# A helical minibinder against a bacterial thioredoxin-like protein

The starting design is an 89-residue minibinder that lays two helices against a bacterial thioredoxin-like fold domain-containing protein. All structures and binding effects described here are computed, not measured.

Target sequence: MAKKVEILGKGCPRCKQTEKIVRMAIEELGIDAVVEKVQDINEIVSRGVVATPAVAVDGKVVISGKIPSLDEVKKVLQQA

Starting binder sequence: SLAMRLQRMAARVVRNVYEVESIRDQIMEEGKDERLKARVKRKKDRFINRSIRLFAKNSFAGLRQIAAAIRKTRAELRAALRAVRKAKQ

This is the structural model for those sequences.
Amino acid sequence: MAKKVEILGKGCPRCKQTEKIVRMAIEELGIDAVVEKVQDINEIVSRGVVATPAVAVDGKVVISGKIPSLDEVKKVLQQA
Amino acid sequence: SLAMRLQRMAARVVRNVYEVESIRDQIMEEGKDERLKARVKRKKDRFINRSIRLFAKNSFAGLRQIAAAIRKTRAELRAALRAVRKAKQ
Repeated sequence: MAKKVEILGKGCPRCKQTEKIVRMAIEELGIDAVVEKVQDINEIVSRGVVATPAVAVDGKVVISGKIPSLDEVKKVLQQA
Repeated sequence: SLAMRLQRMAARVVRNVYEVESIRDQIMEEGKDERLKARVKRKKDRFINRSIRLFAKNSFAGLRQIAAAIRKTRAELRAALRAVRKAKQ
């Protein structure tokens, strides 16, 4: 099954940069993953997220409130 | 219901955190003073980390504390942005 990677945020430049980094990490690791964007504020709140951009892997928020580094994203993708 | 009131307050808090982040972004984009920008980044990072801890409590008390921190932090960042813009005139 493919990993589900969600980018939580309103689609601001920081969120777009985070998506770019996530897609780069997926490609470099060669893992099977689907990237989805979550922009609805009520859904973001229901996930317990107050600060964006945030990254969730298979429903679990693993990064929030910053643009992650490539190495950070690789680590969370490998730990899932 | 009580759950719906908590959700509405949480959404308000999240929208206001977005405003704090937006002001910080404007300071980083427009500012030339690297010491000021570093100080603003540290202040915003501390605010965000505290907000994450308080939000995880999923309680009115936690949300009220974030709201208070928003008011203080927003005021400080608005003052910093005004200083940045005055220096450009």

On binder helix 1, Gln7, Val14 and Arg15 cover a hydrophobic patch formed by target Ile41, Val45 and Val50. Further along, binder Tyr18 rests against target Lys10 and Thr52, while binder Glu21 and Asp25 form salt bridges with target Arg14. Helix 2 sets Ile48, Ile52 and Phe55 along the target loop from Gly48 to Ala51. Each round mutates the running best binder, initially this design, and is compared with it.

## The middle of helix 1

Round 1 makes Val17Trp, and predicted affinity decreases sharply. Binder Val17 only grazes target Val50, and the tryptophan variant cannot be placed on the target with confidence. A light contact need not mean spare room, and the indole ring is probably too bulky here.

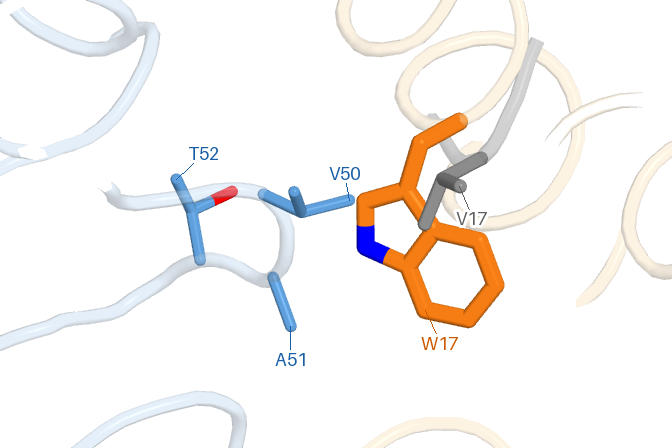
Val17Trp, with the old side chain in gray, the new one in orange, and target Val50, Ala51 and Thr52 in blue. Throughout, dashed lines are the polar contacts of just the one model drawn; the text counts only contacts that most of the models share.

With Val14Met in round 2, predicted affinity decreases. Binder Val14 nestles among target Ile41, Val45 and Val50, whereas the variant has no reliable binding mode. Methionine is also hydrophobic, so the likely problem is shape: a long, flexible chain replaces a compact, branched one.

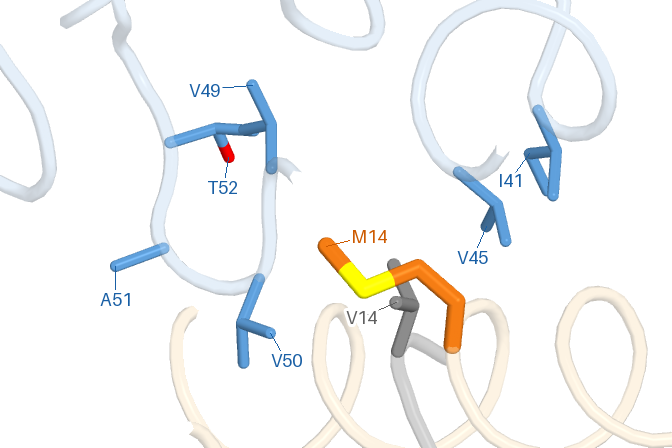
Val14Met beside target Ile41, Val45 and Val50.

Round 3 tests Glu21Ala and gives a large decrease in predicted affinity. Binder Glu21 both lies against target Arg14 and pairs with its positive charge. Alanine has neither the reach nor the charge, which may explain why no convincing complex emerges.

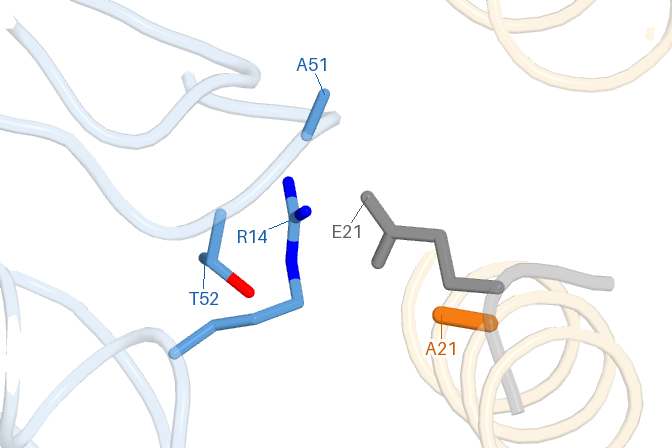
Glu21Ala with target Arg14, Ala51 and Thr52.

Round 4 combines Val17Ile/Tyr18Leu, and predicted affinity decreases steeply. One mutation enlarges the side chain near target Val50, and the other removes the ring that rests on target Lys10 and Thr52. The variant's placement is uncertain, and this round alone cannot separate the two effects.

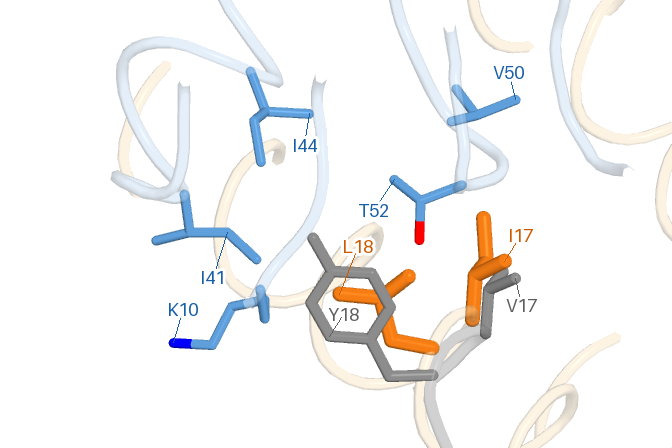
Val17Ile/Tyr18Leu near target Lys10, Val50 and Thr52.

Round 5 takes Val17Ile alone, again with a large decrease in predicted affinity. One extra methyl group near target Val50 is enough to leave the complex poorly defined, so round 4 says little about Tyr18Leu. Together with the tryptophan result, this suggests a tight size limit at binder position 17.

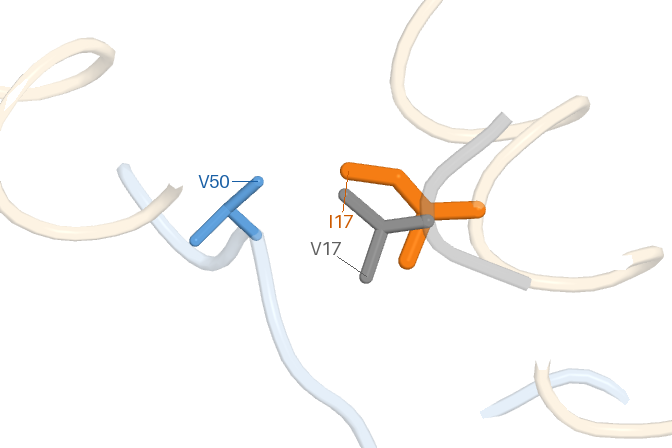
Val17Ile next to target Val50.

## Helix 2 at target Ala51

In round 6, Ile48Thr decreases predicted affinity greatly. Binder Ile48 leans on target Ala51, and the smaller, more polar threonine yields no dependable model of the complex. Losing hydrophobic contact may be costly, at least with the rest of the interface as it stands. The starting design remains the running best.

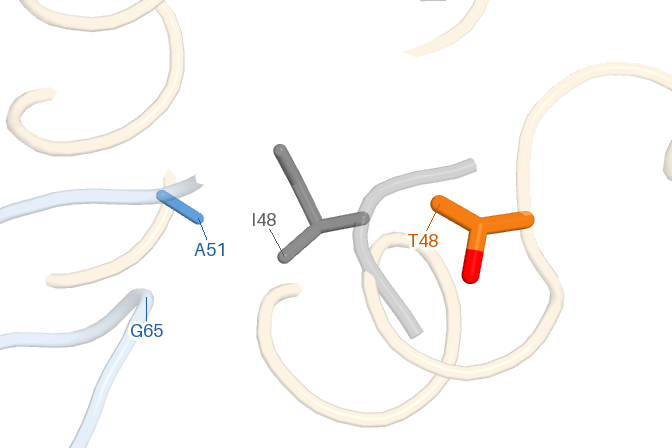
Ile48Thr, overlaid on the earlier design's pose, with target Ala51 and Gly65.

## Helix 1 around target Ile41 and Lys10

Round 7 introduces Ala11Ile, and predicted affinity increases sharply. Binder Ala11 scarcely reaches target Ile41, Asn42 and Val45, while isoleucine settles against both Ile41 and Val45. Binder Gln7 loses its hydrogen bond to the backbone of target Asn42, but covering more hydrophobic surface apparently outweighs that loss. Ala11Ile is carried forward in the new running best.

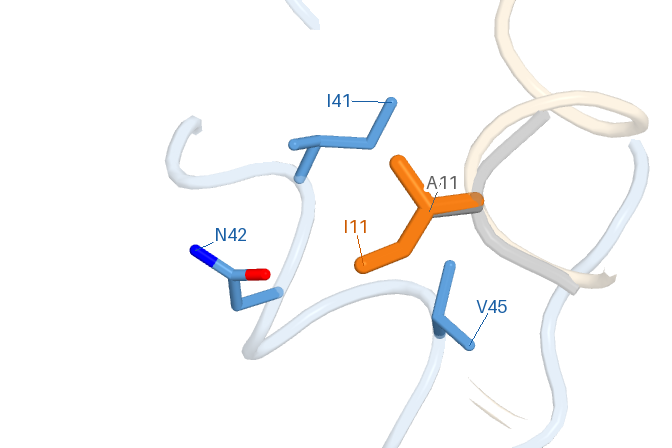
Ala11Ile facing target Ile41, Asn42 and Val45.

For Arg15Trp/Glu21Met in round 8, predicted affinity decreases. Binder position 15 trades contact with target Ile41 for contact with target Lys10. Binder Met21 cannot keep the salt bridge and only brushes target Arg14 and Gly65, although binder Val17 gains contact with target Ala51. The lost charge pair is a plausible cause, given round 3, but either mutation could contribute.

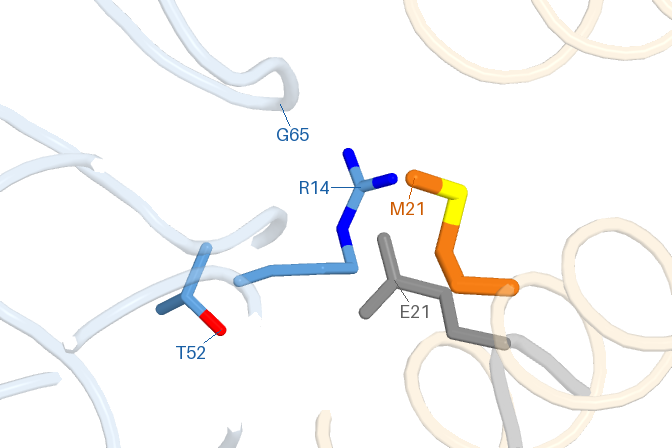
Glu21Met with target Arg14, Thr52 and Gly65.

Round 9 makes Arg15Ala, which also decreases predicted affinity. Binder Arg15 lies against target Ile41, which alanine hardly reaches. Arginine has a hydrocarbon stem beneath its charged tip, and that length probably helps cover the hydrophobic patch. The running best keeps Arg15.

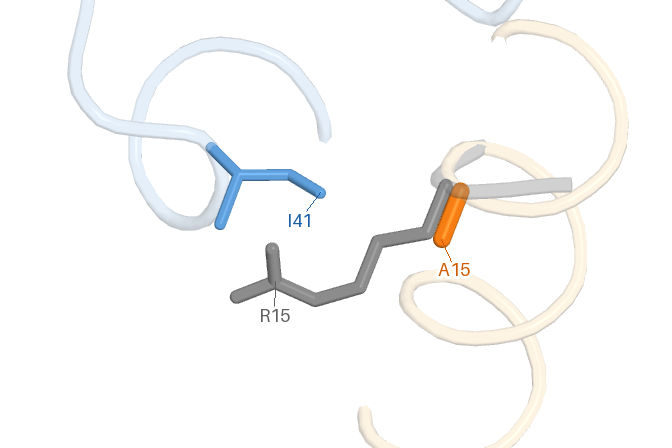
Arg15Ala opposite target Ile41.

Round 10 pairs Tyr18Met/Ile48Thr, and predicted affinity increases. Binder Met18 keeps the tyrosine's contact with target Lys10 but gives up target Thr52, and binder Thr48 meets target Gly65 instead of Ala51. Elsewhere, binder Val17 now presses on target Val50, and binder Glu21 gains hydrogen bonds to the backbone and side chain of target Thr52.

Removing the aromatic ring may let the glutamate approach that threonine, though neither mutation can be credited alone. Ile48Thr was strongly unfavorable in round 6, without Ile11 or Met18 in the binder, so its effect may depend on its surroundings. Both mutations join Ala11Ile in the running best.

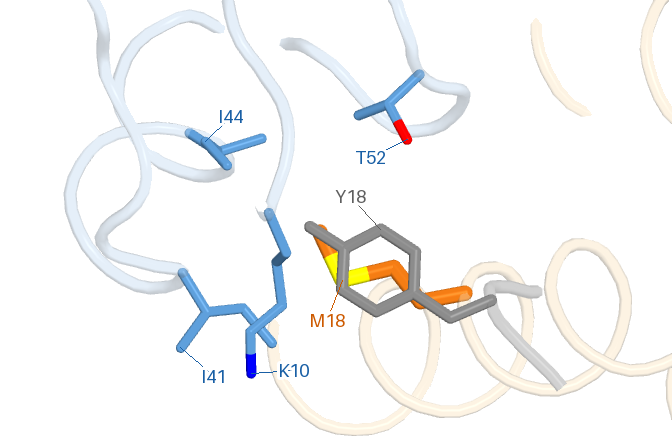
Tyr18Met among target Lys10, Ile41, Ile44 and Thr52.

## The target loop from Gly48 to Thr52

Glu21Leu/Phe55Tyr, in round 11, brings a large decrease in predicted affinity. Leucine cannot make the glutamate's salt bridge to target Arg14 or its hydrogen bonds to target Thr52. Tyrosine adds a hydroxyl to the ring lying on target Gly48, Val49 and Val50. No trustworthy arrangement is found, and both changes are suspects.

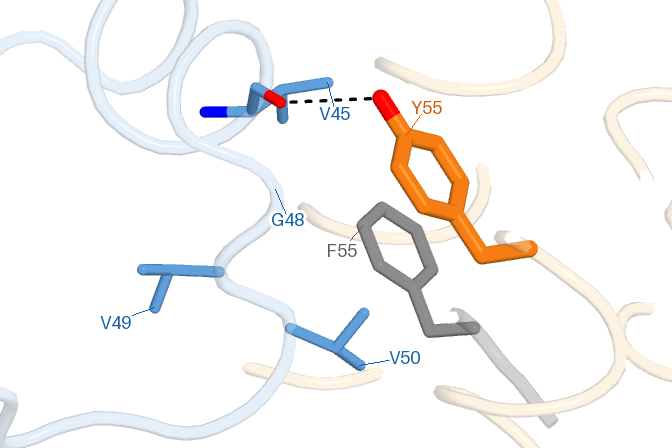
Phe55Tyr beside target Val45, Gly48, Val49 and Val50.

Round 12 isolates Phe55Tyr, and predicted affinity still decreases steeply. With phenylalanine the ring sits on the target loop, but with one added hydroxyl the binder has no well-defined position. That group may crowd the loop, or be buried without a hydrogen-bond partner to replace water.

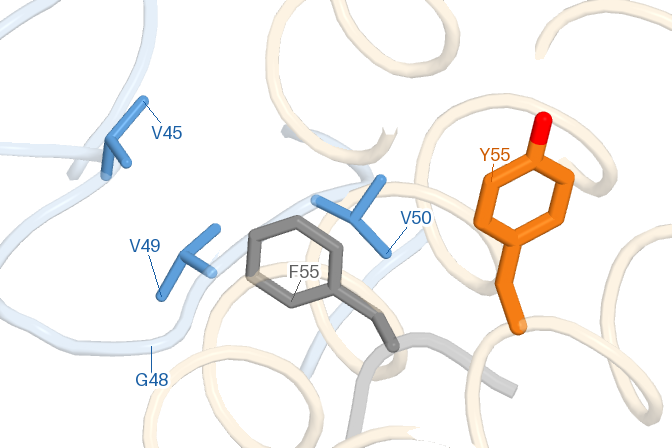
Phe55Tyr, superimposed on the earlier design's pose, with target Val45, Gly48, Val49 and Val50.

In round 13, Glu21Tyr/Asp25Glu decreases predicted affinity by a wide margin. Binder Tyr21 rests on target Ala51, giving up the polar bonds to target Arg14 and Thr52. Binder Glu25 touches target Pro13 and Arg14 but lacks the salt bridge that aspartate made, so keeping a charge does not guarantee keeping its interaction. The new packing seems a poor exchange for both salt bridges and the hydrogen bonds.

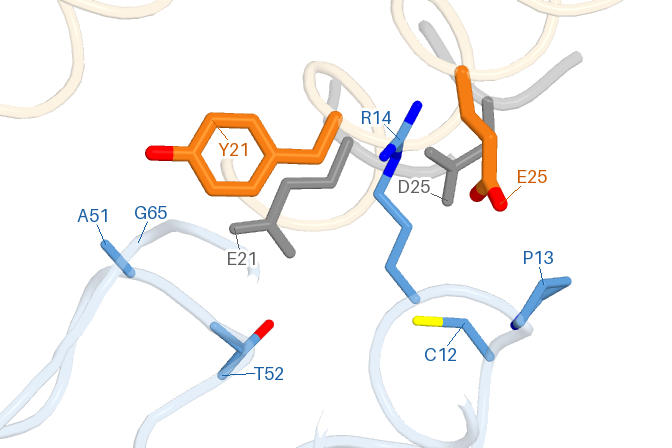
Glu21Tyr/Asp25Glu with target Pro13, Arg14, Ala51 and Thr52.

Round 14 reverses a charge with Glu21Arg, and the decrease in predicted affinity is large. The variant's contacts cannot be read reliably. Arginine would put a positive charge beside target Arg14 and remove the carboxylate that bonds to target Thr52, which probably accounts for the result.

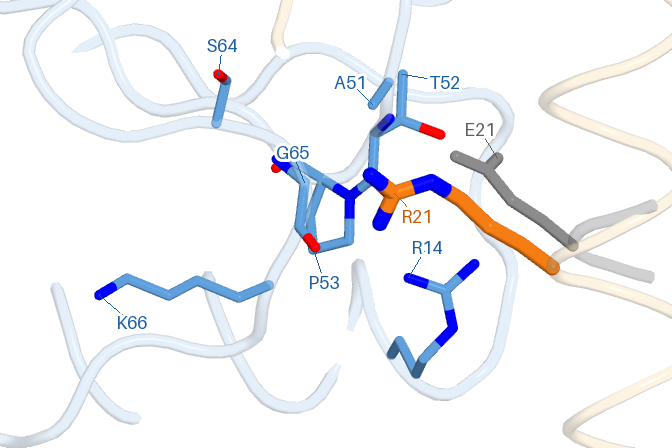
Glu21Arg, laid over the earlier design's pose, near target Arg14, Thr52, Gly65 and Lys66.

## The nonpolar surface at target Val45, Val50 and Ala51

Round 15 tries Ala10Ile/Phe55Leu, and predicted affinity decreases strongly. Beforehand, binder Ala10 just reaches target Val45, and binder Phe55 spans target Gly48 to Val50. Afterwards, the model offers no secure placement. Leucine may cover the loop less well than a flat ring, or isoleucine may crowd the interface, but the effects are not separated.

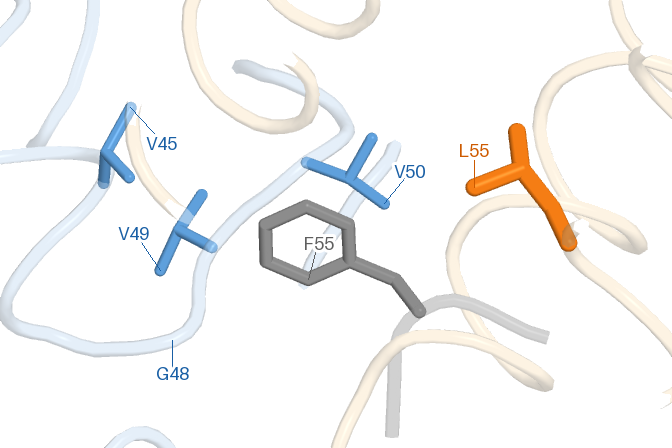
Phe55Leu, placed on the earlier design's pose, with target Val45, Gly48, Val49 and Val50.

With Ile52Met in round 16, predicted affinity decreases sharply. Binder Ile52 sits against target Ala51, while the methionine variant's binding mode is unresolved. The two side chains are similar in size, so branching and rigidity may be what this contact needs.

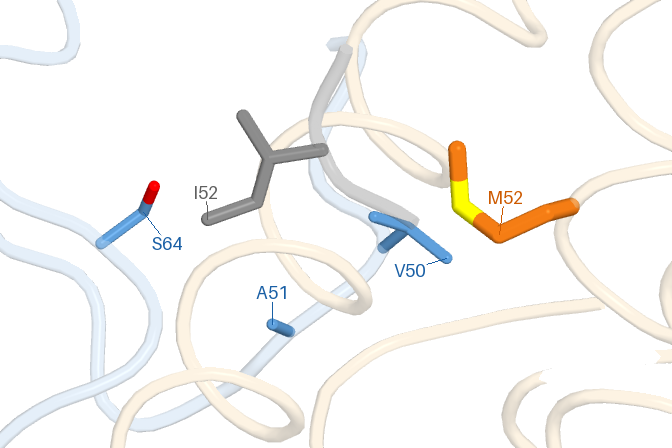
Ile52Met, overlaid on the earlier design's pose, beside target Val50, Ala51 and Ser64.

Round 17 makes Val14Leu/Asp25Glu and produces a large decrease in predicted affinity. Each side chain grows by one carbon, one facing target Ile41, Val45 and Val50, the other target Arg14, and no credible complex results. Poor fit at binder position 14 would agree with round 2, and a lost salt bridge with round 13, but neither is established. The running best is still that of round 10.

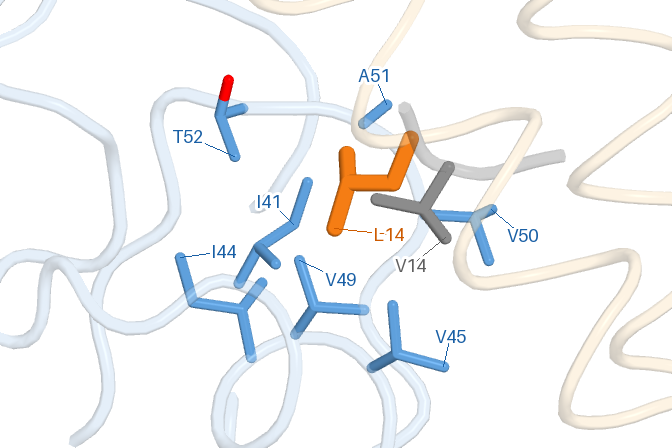
Val14Leu among target Ile41, Ile44, Val45 and Val50.

## The rim at target Arg14

Round 18 tests Arg24Tyr, and predicted affinity increases. Binder Arg24 holds a positive charge close to target Arg14, whereas the neutral tyrosine only skims it. Relief of repulsion is therefore a likelier explanation than new packing. Binder Lys44 also gains a hydrogen bond to the backbone of target Gly65, though its own positive charge now lies near target Arg14. Arg24Tyr is kept.

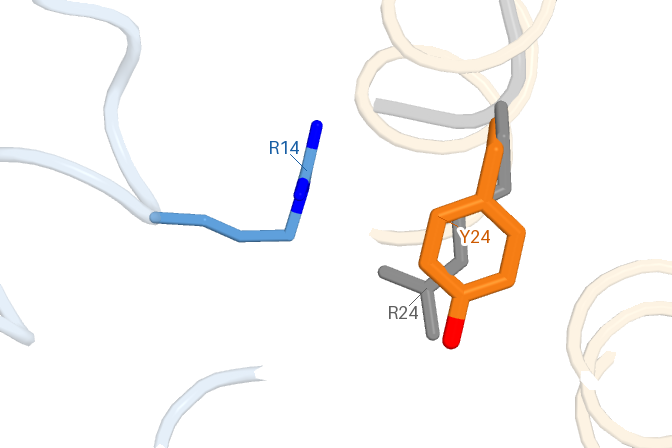
Arg24Tyr next to target Arg14.

## The whole interface

The best design overall is Ala11Ile/Tyr18Met/Arg24Tyr/Ile48Thr. Its predicted affinity is far higher than the starting design's, and its interface is modelled with confidence.

Final binder sequence: SLAMRLQRMAIRVVRNVMEVESIYDQIMEEGKDERLKARVKRKKDRFTNRSIRLFAKNSFAGLRQIAAAIRKTRAELRAALRAVRKAKQ

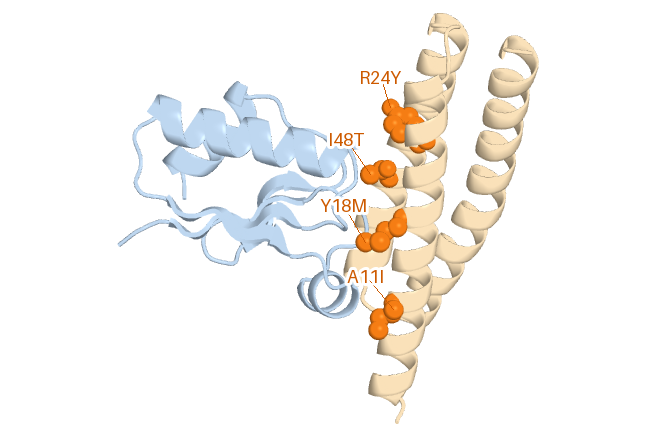
The final complex, with the target in pale blue, the binder in pale orange, and side chains that differ from the start as orange spheres.

The predictions favor a closely fitted cover for target Ile41, Val45 and Val50. On the binder, that means isoleucine at position 11, compact valines at 14 and 17, and the long side chain of Arg15. Along target Gly48 to Ala51, they favor the branched Ile52 and the plain aromatic ring of Phe55 on binder helix 2. Binder Met18 and Thr48, facing target Lys10 and Gly65 respectively, are supported only as a pair.

Around target Arg14, the predictions favor acidic partners and a neutral residue such as tyrosine at binder position 24. Binder Glu21 links target Arg14 and Thr52, and every variant that replaces it has lower predicted affinity. Binder Asp25 adds a salt bridge, although it is never varied alone.

The changes to avoid in the binder, by these predictions, are extra bulk at 14 or 17, truncation at 15, loss of the carboxylate at 21, methionine at 52 and a ring hydroxyl at 55.